User: The target is a Pseudomonadota antibiotic biosynthesis monooxygenase.

Target sequence: MIHAHPGRQEDAFQAIQEVVHYVARTKPGFLWSNLAKSTDGKTVVNIEAISGAGKVDEFFSDPVFVEKFRKLDAVSTSEFHTYQVDDLVLPGLPAA

Starting nanobody, numbered sequentially: EVQLVESGGGLVQAGGSLRLSCVASGIIISGRFMAWYRQPPGNERDWVATILHDNTFYADSVKGRFTVSRDNAKNTLYLQMNSLEPEDTATYYCWDNRYDIWGQGTLVTVSS

Structure prediction before any mutation:
Amino acid sequence: MIHAHPGRQEDAFQAIQEVVHYVARTKPGFLWSNLAKSTDGKTVVNIEAISGAGKVDEFFSDPVFVEKFRKLDAVSTSEFHTYQVDDLVLPGLPAA
Amino acid sequence: EVQLVESGGGLVQAGGSLRLSCVASGIIISGRFMAWYRQPPGNERDWVATILHDNTFYADSVKGRFTVSRDNAKNTLYLQMNSLEPEDTATYYCWDNRYDIWGQGTLVTVSS
Repeated sequence: MIHAHPGRQEDAFQAIQEVVHYVARTKPGFLWSNLAKSTDGKTVVNIEAISGAGKVDEFFSDPVFVEKFRKLDAVSTSEFHTYQVDDLVLPGLPAA
Repeated sequence: EVQLVESGGGLVQAGGSLRLSCVASGIIISGRFMAWYRQPPGNERDWVATILHDNTFYADSVKGRFTVSRDNAKNTLYLQMNSLEPEDTATYYCWDNRYDIWGQGTLVTVSS
């Protein structure tokens, strides 16, 4: 969860987008990401799927990742949580 | 002016414990993106641990043995190091992401 500074939602979105595109290009196990802006202009969410849980810690060893994350930190306050995916619900889609 | 000052390094036997301190001045450390790095003698600086709000991240080599934390009342970042090994011998540095500043370092020597 990314709490943008007042009036900075678009800057925060562009900063996290740059981080996620870098991760997608360079980090093994990246599966997909969904980036979203809140309709009230206050927050951005990045929901990122990565195989091989525990590898996220090593992103912080990468100085390029850290520098891109610094740009995000300049315009927002970030919360970082790791989740285990327990369910995926899709509308009325049969198994075949 | 923003300053970070590390302390708590010294000589310790393998299997021992140390707690490093990083006292910050000129900034309030609550919620900040900060980290510990170490430079073994004659080697490159390595990442050790990161703290961001209440989230902590660790290099595989220290996971389960080291704990990063902060005391907001004392404006101090800590690194609790347990089960120390000779390979942990290094100068340890505190780092702040926003200002890209480093402390002067504190030497940890782990004897076998």

Reply: All structures and outcomes here are computed predictions, not laboratory measurements.

User: The first round is D100F, in the binder's CDR3. The aspartate rests against the target's R70 and forms a salt bridge with it. What happens?

Reply: The variant ranks far below the starting design, which remains the reference, our best so far. No reliable pose emerges. Trading a charge partner for a bulky ring probably suits this spot poorly.

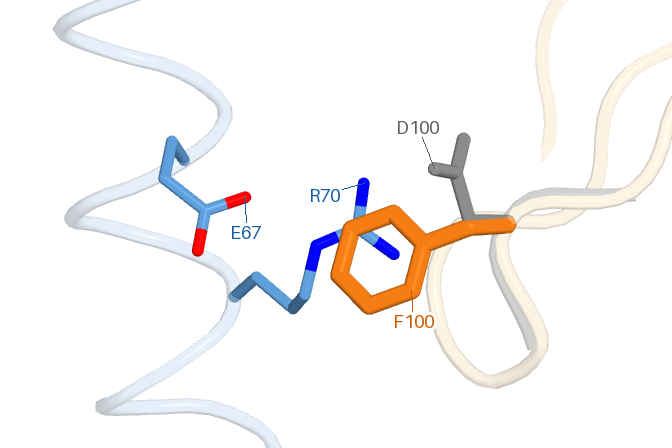
D100F overlaid on the earlier pose near target E67 and R70, with the old side chain gray, the new one orange and target residues blue. Dashes in these pictures mark polar contacts in a single prediction; the text counts only contacts that most of the models share.

User: What about A59G in CDR2? This alanine has no consistent contact with the target.

Reply: The ranking is essentially unchanged, so the reference stays. Glycine makes no lasting contact either, though binder F57 now touches target V56. The methyl group appears to matter little.

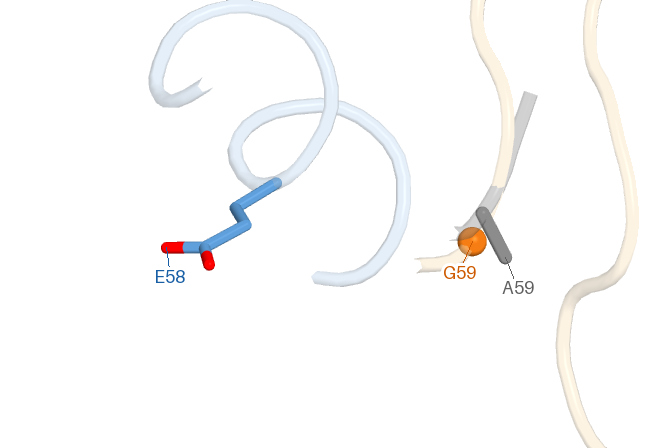
A59G beside target E58.

User: Next is F57H, also in CDR2. The phenylalanine lies against target D57, F60 and F80.

Reply: It is predicted to bind much worse and is dropped. The model cannot place it with confidence. Histidine is smaller and more polar, likely a poor match for the target's two phenylalanines.

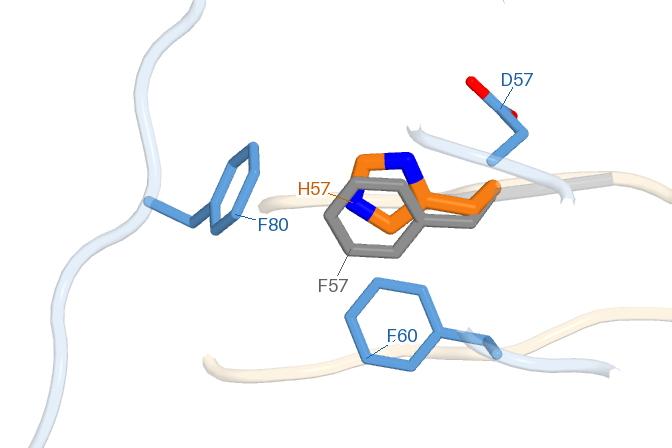
F57H overlaid on the earlier pose, with target D57, F60 and F80.

User: In CDR3, N97 touches target R70 and makes a backbone hydrogen bond to it. How does N97M fare?

Reply: It outperforms the reference in silico and replaces it. Methionine keeps the backbone bond and spreads across target V66, F69, R70 and D73. Its long, flexible, nonpolar chain probably covers this helix better. Binder D100 loses its contact and salt bridge with R70, so that pairing seems dispensable, at least with methionine present.

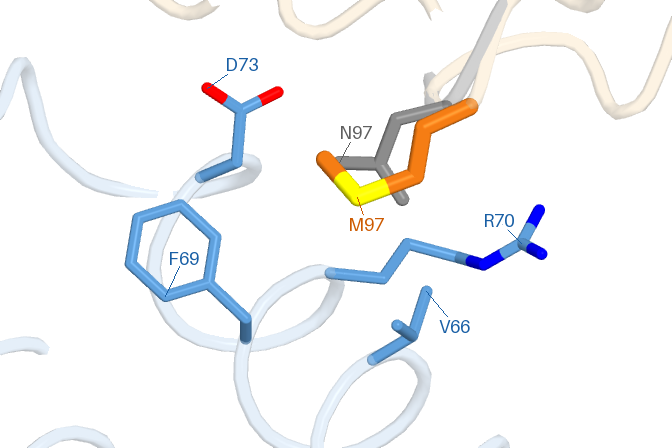
N97M against target V66, F69, R70 and D73.

User: Now N55G with M97H. Binder N55, in CDR2, touches target F80 and hydrogen-bonds to its backbone, while M97 has the helix contacts just described.

Reply: The pair ranks far lower, with no dependable pose, and is set aside. Glycine removes the side chain that meets F80, and histidine puts a polar ring on a partly nonpolar patch. Either could be responsible.

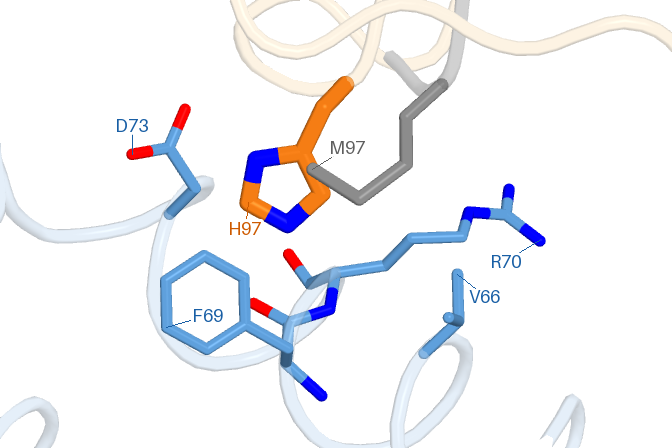
M97H with target V66, F69, R70 and D73.

User: And N55R with M97H, replacing the same residues at target F80 and the helix?

Reply: Predicted binding is again greatly diminished, the placement is uncertain, and the reference stands. Histidine is common to both rounds, which makes it a suspect, but neither round tests it alone.

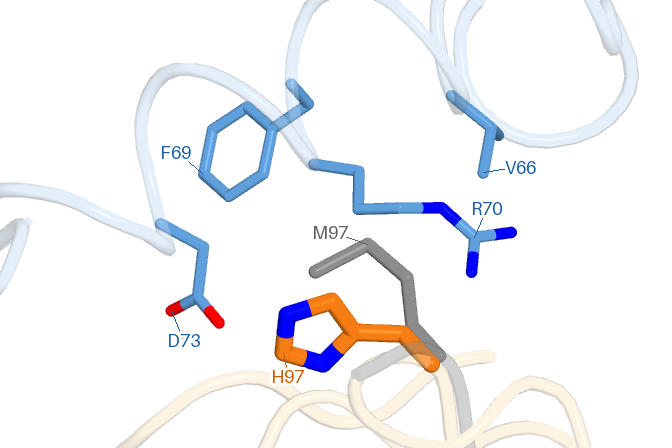
M97H overlaid on the earlier pose, with target V66, F69, R70 and D73.

User: Binder R98, in CDR3, forms a salt bridge with target D73. What does R98M do?

Reply: It underperforms badly in silico and is discarded. No convincing complex is modelled. Methionine offers length without charge, so losing the attraction to D73 is a plausible cause.

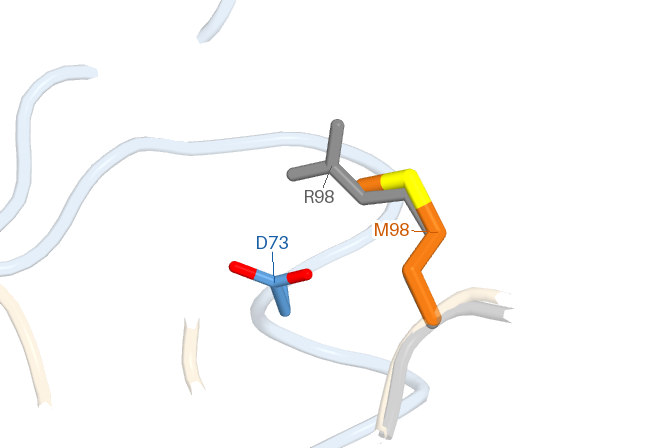
R98M overlaid on the earlier pose near target D73.

User: Then comes Y58H in CDR2, where the tyrosine's backbone hydrogen-bonds to target D57.

Reply: The two rank about level, and tyrosine stays. Histidine makes the same bond, and binder D60 gains a backbone hydrogen bond to target E58. A main-chain contact can presumably survive a change of side chain.

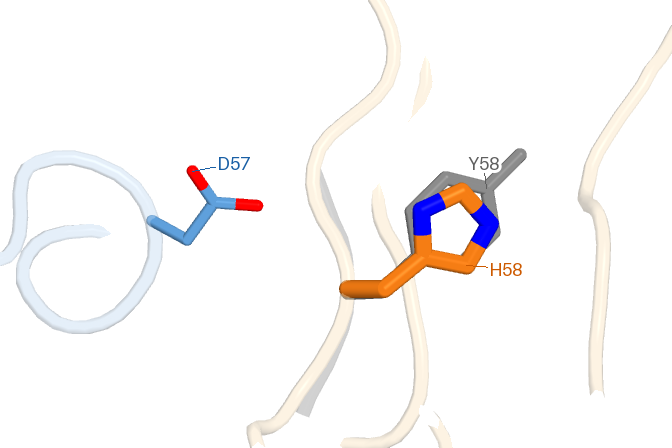
Y58H beside target D57.

User: How about M97L? The methionine spans target V66, F69, R70 and D73, with a backbone bond to R70.

Reply: Predicted binding is much the same, so methionine is retained. Leucine keeps the bond and touches R70 and D73, but not V66 or F69, and binder F33 also loses V66. Nonpolar character may count for more here than any particular contact.

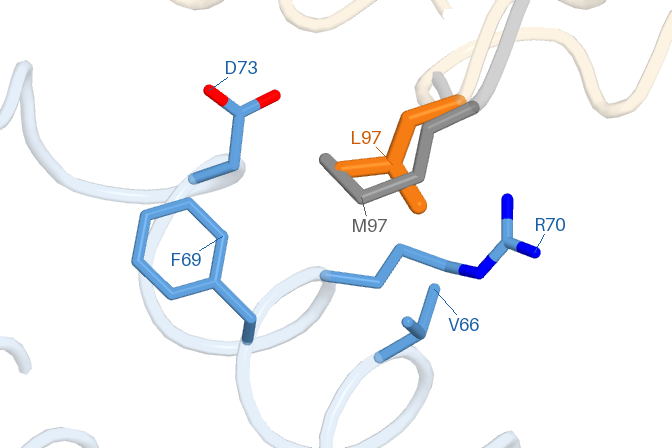
M97L against target V66, F69, R70 and D73.

User: F57P changes the binder ring that sits on target D57, F60 and F80. What is the result?

Reply: The modelled interface deteriorates sharply, and the reference holds. Proline still meets D57 and F60 but misses F80. Binder F33 loses target F60 and V66, and framework residue W47 loses target D57. Binder L52 gains target F60 and R98 bonds to the D73 backbone, apparently without compensating. As with histidine, the large nonpolar ring is gone, and proline may also strain the backbone.

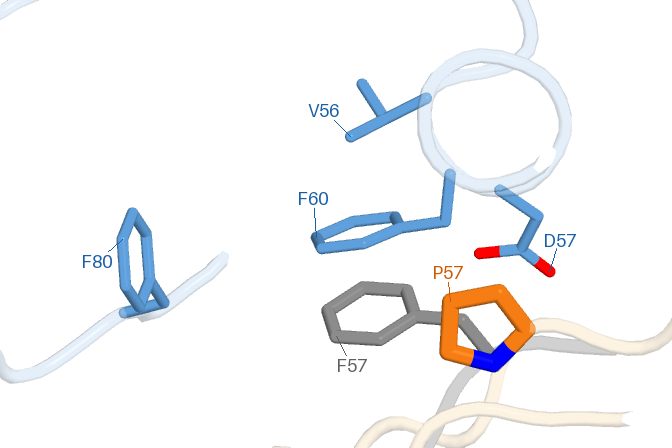
F57P with target V56, D57, F60 and F80.

User: Next, F57G with R98Q. The phenylalanine has those same contacts, and the arginine pairs with target D73.

Reply: This variant ranks far lower, has no trustworthy pose and is not kept. Losing both ring and charge fits the earlier single substitutions, though their shares cannot be separated.

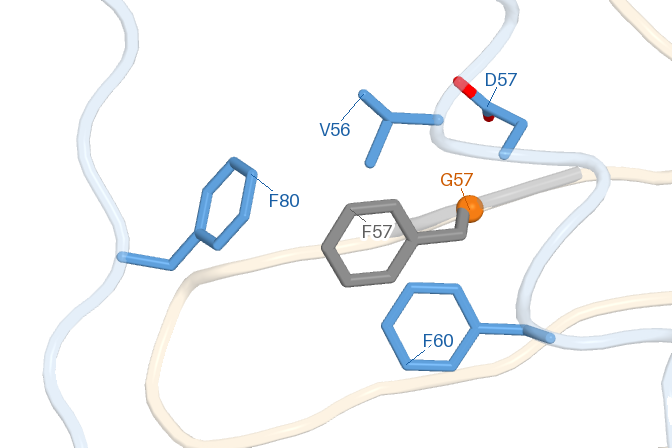
F57G overlaid on the earlier pose, with target V56, D57, F60 and F80.

User: In CDR2, L52 touches target F69. What about L52Y?

Reply: The substitution is predicted to boost binding and joins the reference. Tyrosine keeps F69, reaches target S78 and F80, and hydrogen-bonds to D73 and the S78 backbone, while binder H53 gives up its own bond to that backbone. A ring tipped with a hydroxyl seems well suited to this mix of aromatic and polar partners between helix and strand.

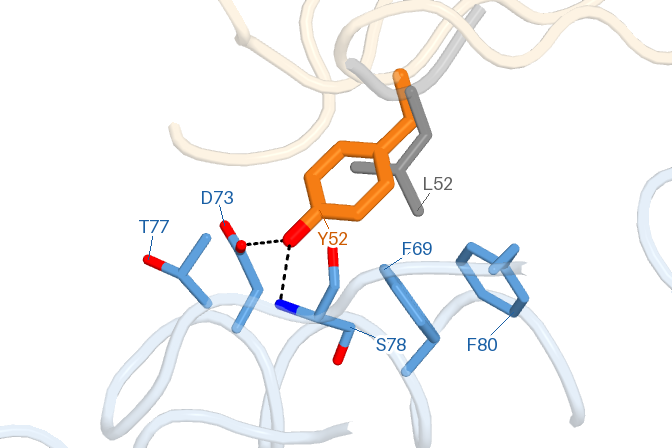
L52Y among target F69, D73, T77, S78 and F80.

User: Now F33W with M97H. Binder F33, in CDR1, sits on target F60, V66 and F69, and M97 lies along V66, F69, R70 and D73.

Reply: The combination underperforms in silico, so neither is adopted. Tryptophan adds target F65. Histidine still touches V66, F69 and R70, and hydrogen-bonds to D73 and the backbones of V66 and R70. Binder H53 regains its bond to target S78 but leaves T77. These contacts do not readily explain the drop, although crowding or the cost of burying a polar ring might.

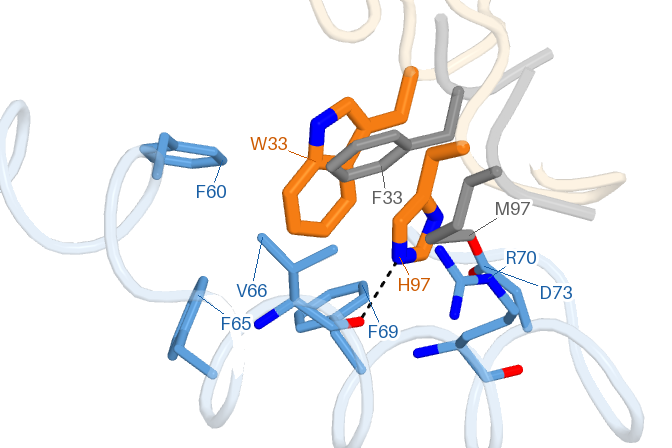
M97H and F33W with target F60, F65, V66, F69, R70 and D73.

User: What does Y58L do to the position whose backbone bonds to target D57?

Reply: The ranking hardly moves, and the reference is unchanged. The bond persists, while binder W47 and D60 gain contact with target E58, and binder K63 with target D57. As with histidine, the backbone appears to do the work.

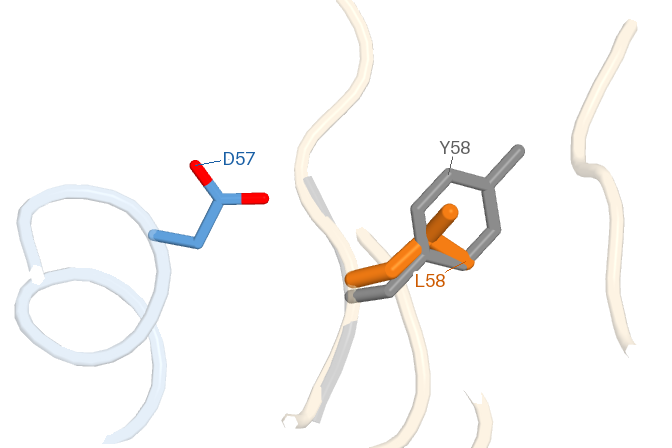
Y58L beside target D57.

User: R32K comes with N55F. Binder R32, in CDR1, has no stable target contact, while N55 touches target F80 and bonds to its backbone.

Reply: The modelled interface improves, and both substitutions enter the reference. Lysine makes no regular contact either. Phenylalanine gives up the hydrogen bond but lies across target E79, F80 and H81. That broader coverage is the likelier cause, though neither substitution is tested alone. Binder Y52 now also presses against target D73, while R98 loses its salt bridge there, so that bridge may not fully explain the earlier sensitivity at 98.

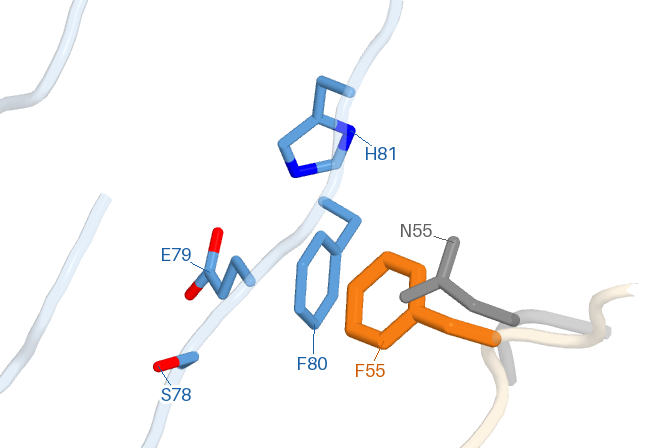
N55F with target S78, E79, F80 and H81.

User: How do F33W and M97H fare on this reference? F33 touches target F60, V66 and F69, and M97 touches V66, F69, R70 and D73.

Reply: They are predicted to bind much worse and are left out. Tryptophan keeps the old contacts and adds R70. Histidine hydrogen-bonds to D73 and makes a backbone bond to R70, but methionine's packing along the helix is lost. Polar bonds probably cannot replace that coverage, although tryptophan may share the blame.

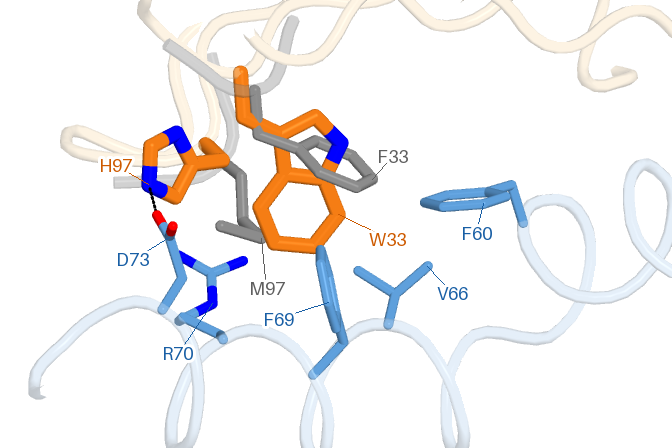
F33W and M97H with target F60, V66, F69, R70 and D73.

User: Which design is best overall?

Reply: The one carrying R32K, L52Y, N55F and N97M. It ranks far higher than the starting design, and its interface is predicted with confidence.

Its sequence: EVQLVESGGGLVQAGGSLRLSCVASGIIISGKFMAWYRQPPGNERDWVATIYHDFTFYADSVKGRFTVSRDNAKNTLYLQMNSLEPEDTATYYCWDMRYDIWGQGTLVTVSS

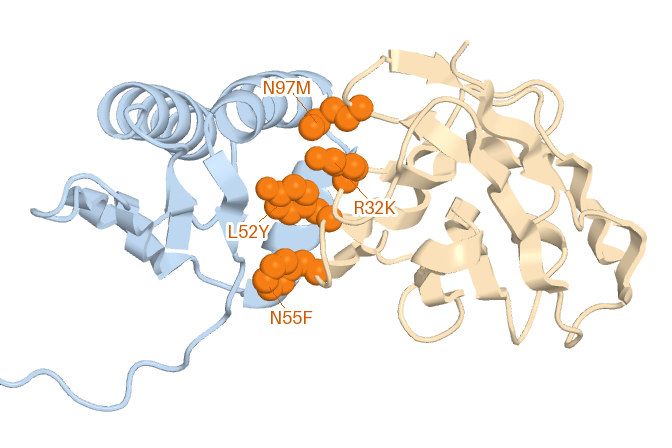
The whole final complex, with the target pale blue, the binder pale orange and side chains that differ from the start as orange spheres.

User: What does this target want from a binder?

Reply: The predictions favor nonpolar and aromatic coverage of the target's F60, V66, F69 and F80. On the binder, that means phenylalanine at 57, methionine or leucine at 97, and tyrosine at 52, which adds hydrogen bonds to target D73 and S78. Phenylalanine at 55, against the target's E79 to H81 stretch, also looks favorable, though it is only tested alongside R32K.

Binder F33, W47, T50 and W95 supply further packing, and binder K63 forms a salt bridge with target D57, but none is varied alone. Binder position 58 contributes through its backbone and tolerates histidine or leucine, while 59 accepts glycine.

The predictions argue against smaller or more polar residues at binder position 57, and against phenylalanine at 100, at least in the starting design. They also favor keeping R98, even though its salt bridge is absent from the best design. Histidine at 97 is best avoided, with or without tryptophan at 33, since every combination containing it ranks lower, even when it adds hydrogen bonds.